The binder covered a largely helical surface of a GIY-YIG domain-containing protein from Flavobacteriaceae, together with nearby strand and loop residues. This surface combined a hydrophobic patch of leucine and valine with several arginines and lysines and an exposed glutamate.

The target sequence, possibly one domain of the protein, was: MNFTTYIIYSKTLNRYYVGSTENIDTRLLRHNNGNGSTYTKKANDWVLKWQRDFKTRLEAVSFELLIKRKKSRKYIEYLISTGIQE

The starting design, a three-helix minibinder of 94 residues, was: SEEERAEDLIDSKKENLARLISIWEEARTLDDITEVMQVLELVLEDLQALEEEVEREMSEENAQKVKEVISSASSTIRKMHSDLQRKKRELAAQ

Structure prediction before any mutation:
Amino acid sequence: MNFTTYIIYSKTLNRYYVGSTENIDTRLLRHNNGNGSTYTKKANDWVLKWQRDFKTRLEAVSFELLIKRKKSRKYIEYLISTGIQE
Amino acid sequence: SEEERAEDLIDSKKENLARLISIWEEARTLDDITEVMQVLELVLEDLQALEEEVEREMSEENAQKVKEVISSASSTIRKMHSDLQRKKRELAAQ
Repeated sequence: MNFTTYIIYSKTLNRYYVGSTENIDTRLLRHNNGNGSTYTKKANDWVLKWQRDFKTRLEAVSFELLIKRKKSRKYIEYLISTGIQE
Repeated sequence: SEEERAEDLIDSKKENLARLISIWEEARTLDDITEVMQVLELVLEDLQALEEEVEREMSEENAQKVKEVISSASSTIRKMHSDLQRKKRELAAQ
């Protein structure tokens, strides 16, 4: 079973959101249907820009928190530009 | 607005706590327990830093709202940390 750290983007808000999930397709639908989070309810045009799969939930959550701790749009855009999946 | 920033912080910390609970529930091996404890310690440090930031930068009303969530999340995180410390001792005694 794979656990995914992901970054999605809304052009309407010009904002990124970082999360983790066991099923990225289902999670993206929830974000776009307003069933994701308070933050992502503000838009319905969320698009997947980057993902990285891990073998454990601990790894995926740890990486999600690492990205969030950076508090850096440039770091997020760096990840997206490299396309690194590991 | 400052009010929107406060609500975004509150929601973000609640989301982070839910993810921490998930990894706390799944920690089984000594290695997993040690790693989760380290993650919990980092989040507690970040919450303390956030508390200082909101007191400095927000109105008293908005700062109080965020601090209440920080206090609740910190309390839960400390309980999870104590639980893992006990499990770590039990596994080390085997």

Every structure was predicted, and every binding outcome was inferred from those predictions rather than measured.

In the starting model, binder helix 1 ran from target Lys42 and Thr38, past Tyr17, to the target's helical stretch from Arg57 to Arg69. Binder helix 2 met the same stretch at Leu58 and Arg69. All edits were in the binder, and each mutant was built on and compared with the running best, initially the starting design.

The mutant p.Ile33Gly + p.Arg78Lys was predicted to bind more weakly and was not retained. Neither binder Ile33 in helix 2 nor Arg78 in helix 3 had made a persistent target contact, and the mutant could not be placed reliably on the target. Glycine may have destabilized helix 2, but the two edits were not separated.

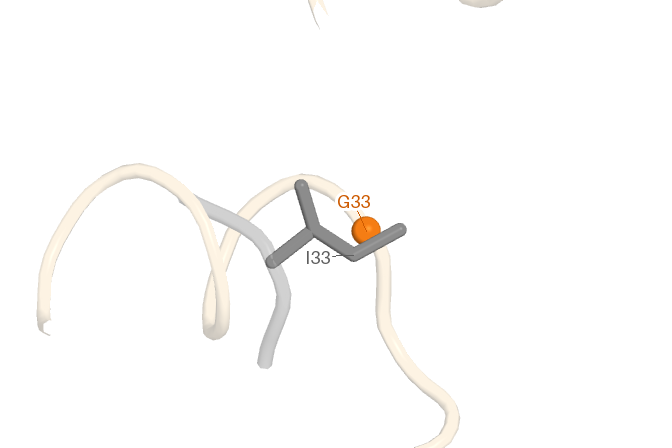
Close-up of p.Ile33Gly laid onto the earlier design's pose, with the old side chain gray and the new one orange; target residues, elsewhere blue, were too distant to draw. Dashes in these pictures mark polar contacts in a single prediction; the text counts only contacts that most of the models share.

Against the target, the p.Glu35Lys mutant was predicted to perform better than the running best, and it took over that role. Both side chains at this helix 2 position rested against target Leu58, so the contact alone did not explain the gain. Lysine may have offered more aliphatic surface or eased repulsion within the acidic binder.

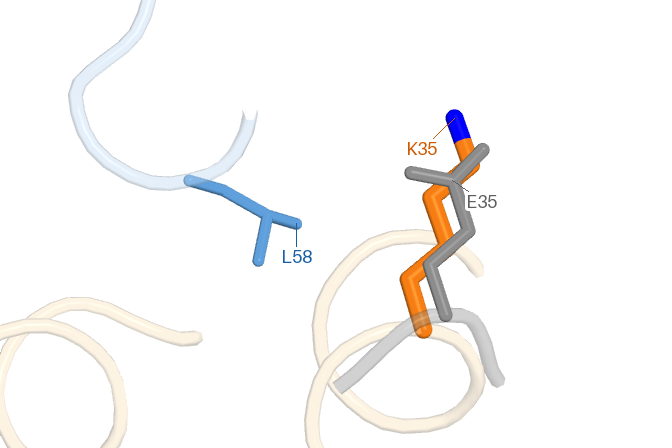
The p.Glu35Lys edit beside target Leu58.

If tested, p.Arg19Ile would be expected to come out far behind the running best. Binder Arg19 in helix 1 had lain against target Val61 and formed a salt bridge with target Glu64, despite the nearby positive charge of target Arg27. With isoleucine, no dependable binding mode emerged. A short, branched hydrocarbon presumably could replace neither the reach nor the charge of arginine, which was kept.

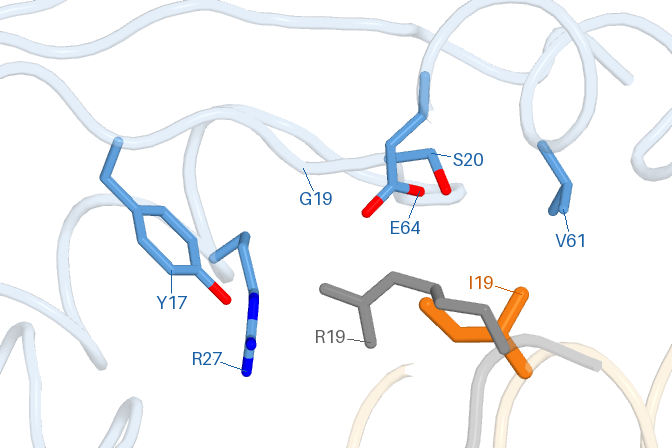
The p.Arg19Ile edit among target Tyr17, Gly19, Ser20, Arg27, Val61 and Glu64.

According to the prediction, p.Leu42Asn would make binding stronger, and it was carried forward. Binder Leu42 in helix 2 had only grazed target Arg69, whereas asparagine settled against it. A small polar amide was plausibly a better neighbor for the charged guanidinium group than leucine had been.

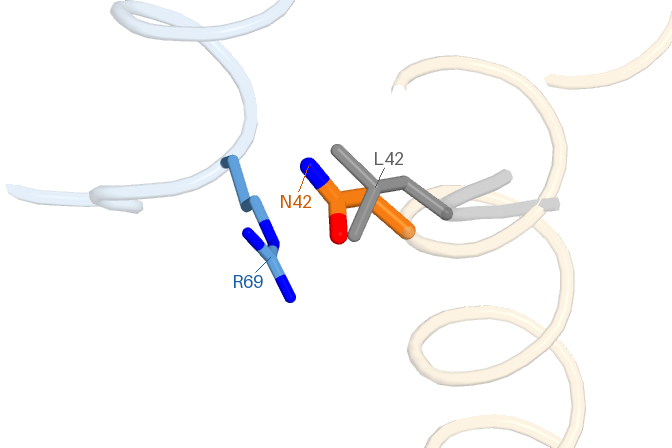
The p.Leu42Asn edit beside target Arg69.

The p.Gln64Glu mutant performed on par with the running best in the computation and was not adopted. This helix 3 position had no lasting contact with the target before or after the edit, which probably explained why the added charge mattered little.

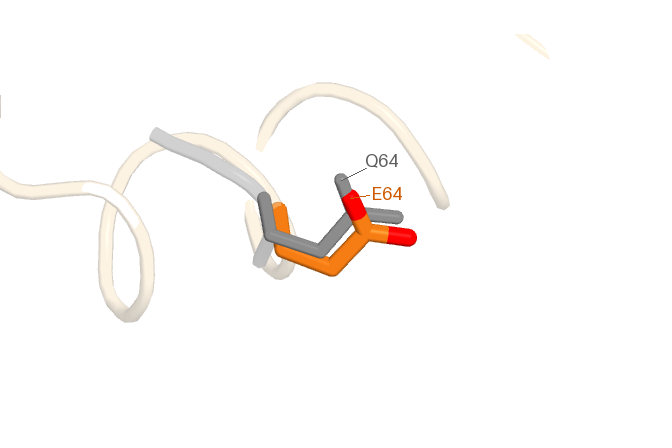
The p.Gln64Glu edit, with no target residue close enough to draw.

In a test, p.Asp32Val would be expected to finish level with the running best. Binder Asp32 in helix 2 had leaned on target Leu58, and valine made only marginal contact despite being more hydrophobic. Elsewhere, binder Arg19 gained a hydrogen bond to target Ser20. These changes may have been minor or offset each other, and aspartate stayed.

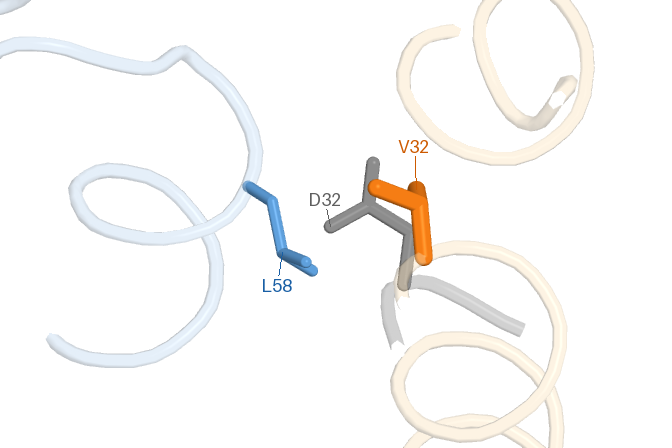
The p.Asp32Val edit next to target Leu58.

The edit p.Asp11Ala left predicted binding no different and was set aside. Alanine preserved the contact that binder Asp11 in helix 1 had made with Thr38 in a target loop, suggesting that the carboxylate was dispensable there.

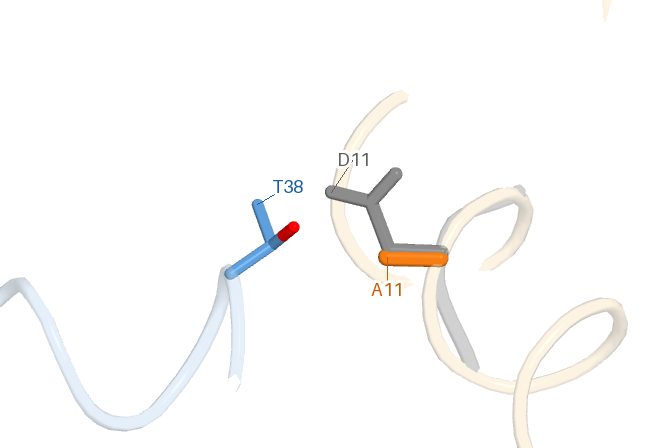
The p.Asp11Ala edit next to target Thr38.

Against the target, the p.Glu26Ile mutant was computed to perform worse than the running best and was dropped. Binder Glu26 in helix 1 had both lain along target Arg57 and formed a salt bridge with it. Isoleucine kept the contact but could not pair with the charge, a likely cause of the decline. Binder Glu15 also lost its packing against target Tyr17.

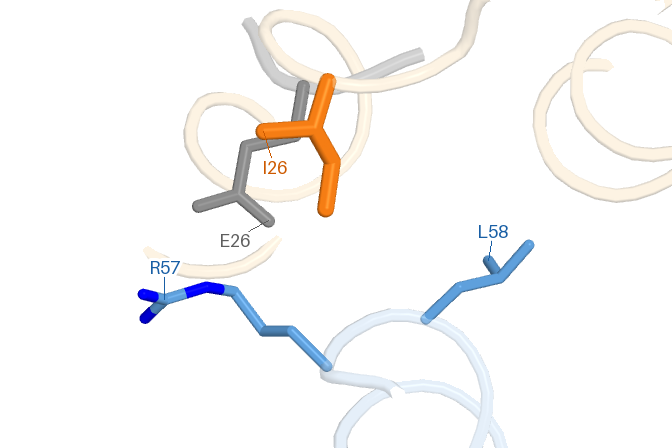
The p.Glu26Ile edit with target Arg57 and Leu58.

If tested, p.Glu26Gln should, by prediction, fall behind the running best. Glutamine, similar in size to glutamate, stayed against target Arg57 but offered a hydrogen bond in place of the salt bridge. A new salt bridge from binder Glu53 to target Lys71 did not make up the difference. Together, the two replacements suggested that position 26 needed its negative charge, and glutamate remained.

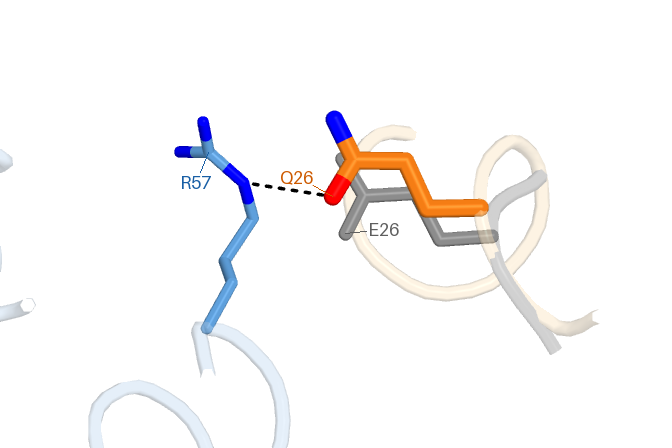
The p.Glu26Gln edit with target Arg57.

As modelled, p.Lys35Asn would make binding weaker, so lysine was kept. Binder Lys35 had rested against target Leu58, which the shorter asparagine scarcely reached. Length seemed to help here, although the earlier glutamate had also reached Leu58, so reach was probably only part of lysine's advantage.

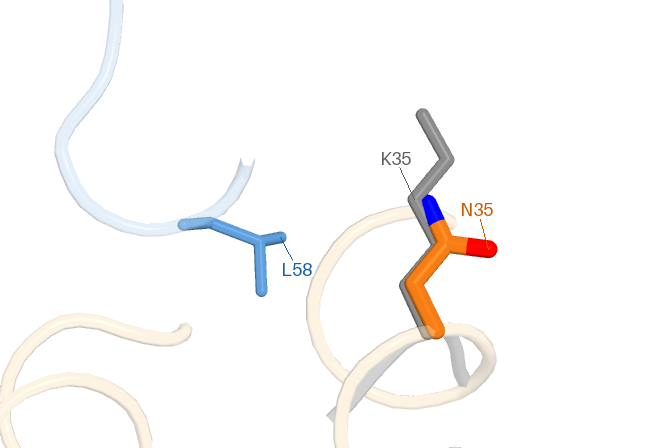
The p.Lys35Asn edit beside target Leu58.

The p.Asn42Glu mutant was predicted to fare worse than the running best and was discarded. Glutamate maintained the contact of binder Asn42 with target Arg69 and even added a salt bridge, so the contacts did not account for the result. One possibility was repulsion from binder Asp46, a helical turn away and already paired with that arginine.

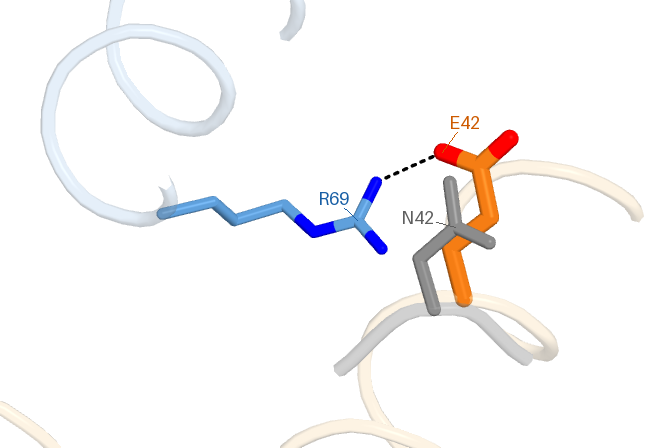
The p.Asn42Glu edit next to target Arg69.

Put to a test, p.Val36Ala would be expected to trail the running best by a wide margin, and it was not kept. Binder Val36 in helix 2 had sat against target Leu58. Alanine hardly met that residue, and binder Ile23 in helix 1 lost its contact with target Arg57. Removing the branched side chain may have left a gap that disturbed how both helices sat on the target.

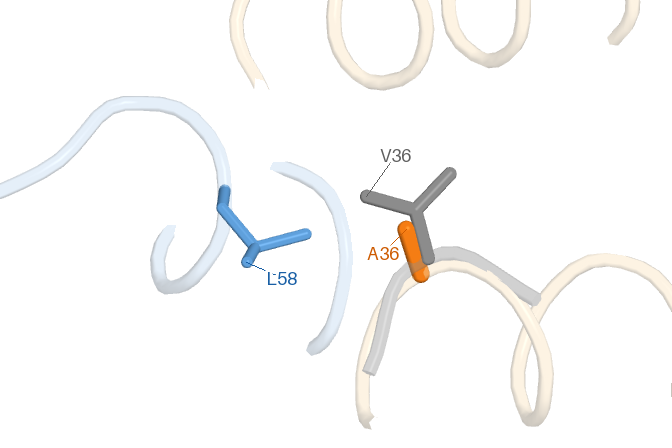
The p.Val36Ala edit with target Leu58.

On the prediction for p.Asp46Thr + p.Glu53Arg, binding would be much weaker, and neither helix 2 edit was retained. The salt bridge from binder Asp46 to target Arg69 gave way to a hydrogen bond. Binder Glu53 had only brushed target Lys71, but arginine placed a like charge beside it. Both changes plausibly suited this basic region poorly, though their shares could not be separated.

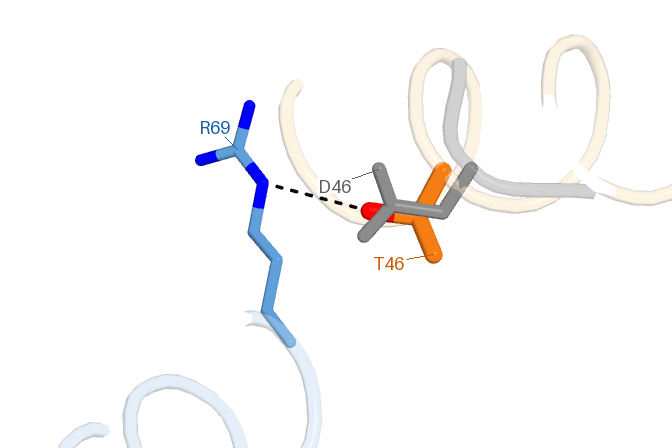
The p.Asp46Thr edit with target Arg69.

Against the target, the p.Val36Thr + p.Val43Gln mutant was predicted to outperform the running best, and both helix 2 edits were carried forward. Threonine kept valine's branched shape but touched target Leu58 only lightly. Binder Val43 had made no consistent target contact, whereas the longer glutamine reached target Leu65. Binder Arg19 also gained a hydrogen bond to target Ser20. The new contacts may have outweighed the loosened one, but neither edit could be credited alone.

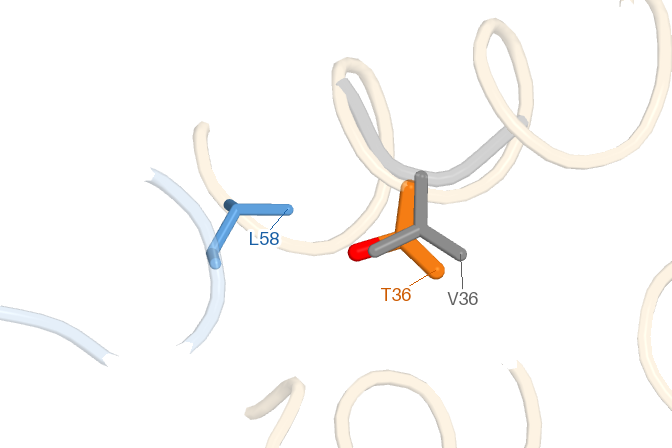
The p.Val36Thr edit beside target Leu58.

If tested, p.Asp32Glu + p.Ala49Glu would be expected to come out level with the running best, which was left unchanged. In binder helix 2, Glu32 met target Leu58 much as aspartate had, while position 49 remained without a regular partner on the target. The extra length and charge apparently added little.

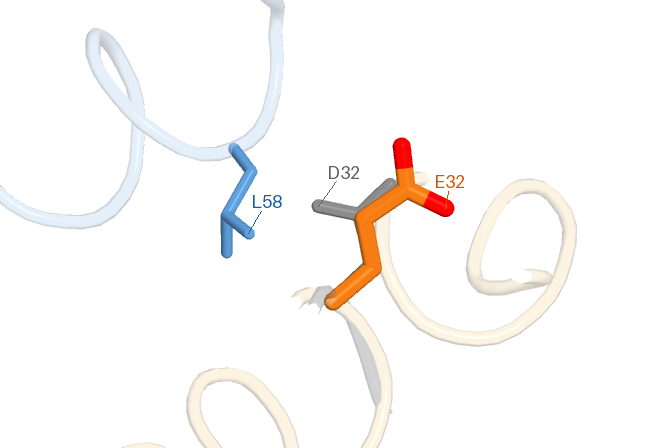
The p.Asp32Glu edit with target Leu58.

The edit p.Leu20Trp was predicted to weaken binding greatly and was rejected. Binder Leu20 in helix 1 had made only glancing contact with target Leu65, yet the mutant had no well-defined position on the target. The bulky indole probably did not fit the space available near the hydrophobic patch.

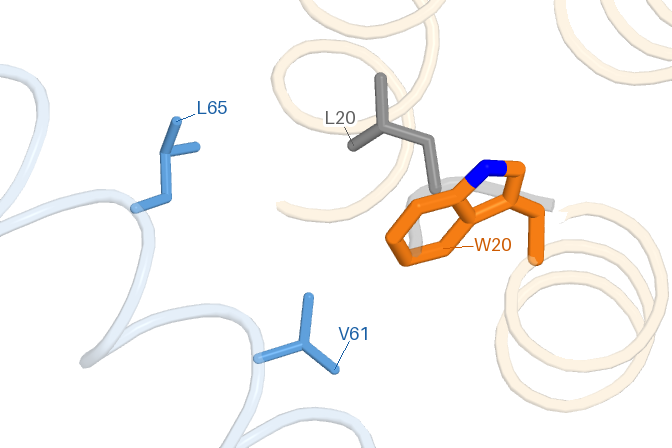
The p.Leu20Trp edit with target Val61 and Leu65.

The p.Asn16Asp + p.Thr36Met mutant performed far worse than the running best in the computation and was not adopted. In helix 1, binder residue 16 stayed against target Leu65 and exchanged its hydrogen bond with target Lys68 for a salt bridge. Binder Met36 and Leu20 made fuller contact with target Leu58 and Leu65, respectively. However, binder Arg19 lost its contacts with target Ser20 and Val61, hydrogen bonded to target Tyr17, and approached the like charge of target Lys68. This rearrangement may have outweighed the local gains, but it could not be assigned to either edit.

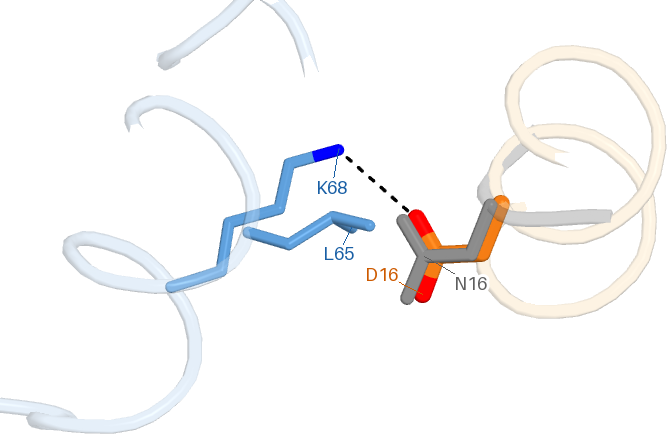
The p.Asn16Asp edit with target Leu65 and Lys68.

In a test, p.Leu20His would be expected to finish far behind the running best, so leucine stayed. Histidine pressed more closely against target Leu65, but binder Asn16 lost its own contact there, and binder Arg19 lost its hydrogen bond to target Ser20. As with tryptophan, a rigid ring seemed to fit poorly where leucine had been accommodated.

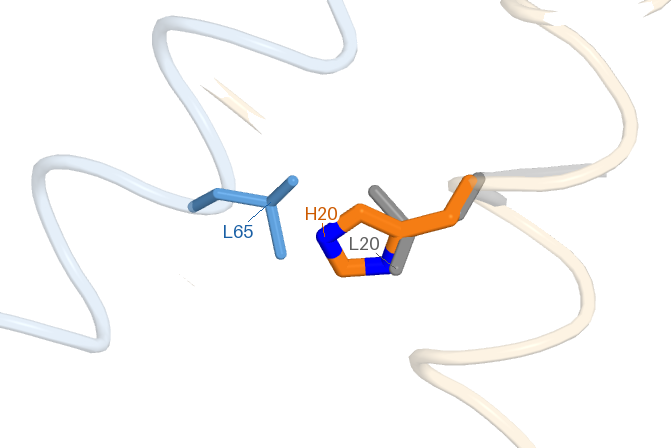
The p.Leu20His edit beside target Leu65.

The best design overall carried p.Glu35Lys + p.Val36Thr + p.Leu42Asn + p.Val43Gln. It was predicted to bind far better than the starting design, and its interface was modelled with confidence.

Its sequence was: SEEERAEDLIDSKKENLARLISIWEEARTLDDITKTMQVLENQLEDLQALEEEVEREMSEENAQKVKEVISSASSTIRKMHSDLQRKKRELAAQ

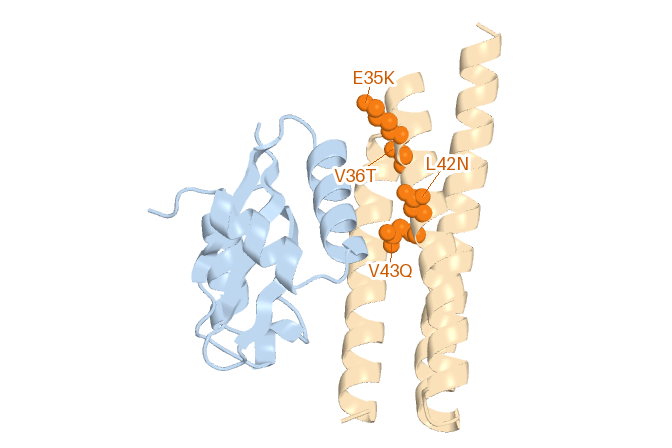
The whole final complex, with the target pale blue, the binder pale orange and the side chains that differ from the start as orange spheres.

Taken together, the predictions favored a binder that covered target Leu58, Val61 and Leu65 with two helices and paired with the surrounding charges. On helix 1, they favored a long, positive Arg19 facing target Glu64, a negative Glu26 facing target Arg57, and an aliphatic Leu20. Binder Ile23 lay on the hydrophobic patch, Asn16 met target Leu65 and Lys68, Glu15 hydrogen bonded to target Tyr17 and Ser37, and Glu4 and Asp8 paired with target Lys42, although none of these was varied alone. On helix 2, the favored arrangement had a long Lys35 against target Leu58, a small branched residue at position 36, Gln43 reaching target Leu65, and a neutral Asn42 with an acidic Asp46 at target Arg69. The evidence for Thr36, Gln43 and Asp46 came from paired edits.

Binder positions 11, 32, 49 and 64 tolerated the replacements tried. The predictions disfavored removing the charge at position 19 or 26, placing aromatic rings at 20, and shortening 35 or 36. They also disfavored the paired edits that put glycine in helix 2 or made the binder less acidic opposite target Arg69 and Lys71. An added salt bridge was not sufficient in itself, since the mutants that gained one at position 16 or 42 were both predicted to bind more weakly.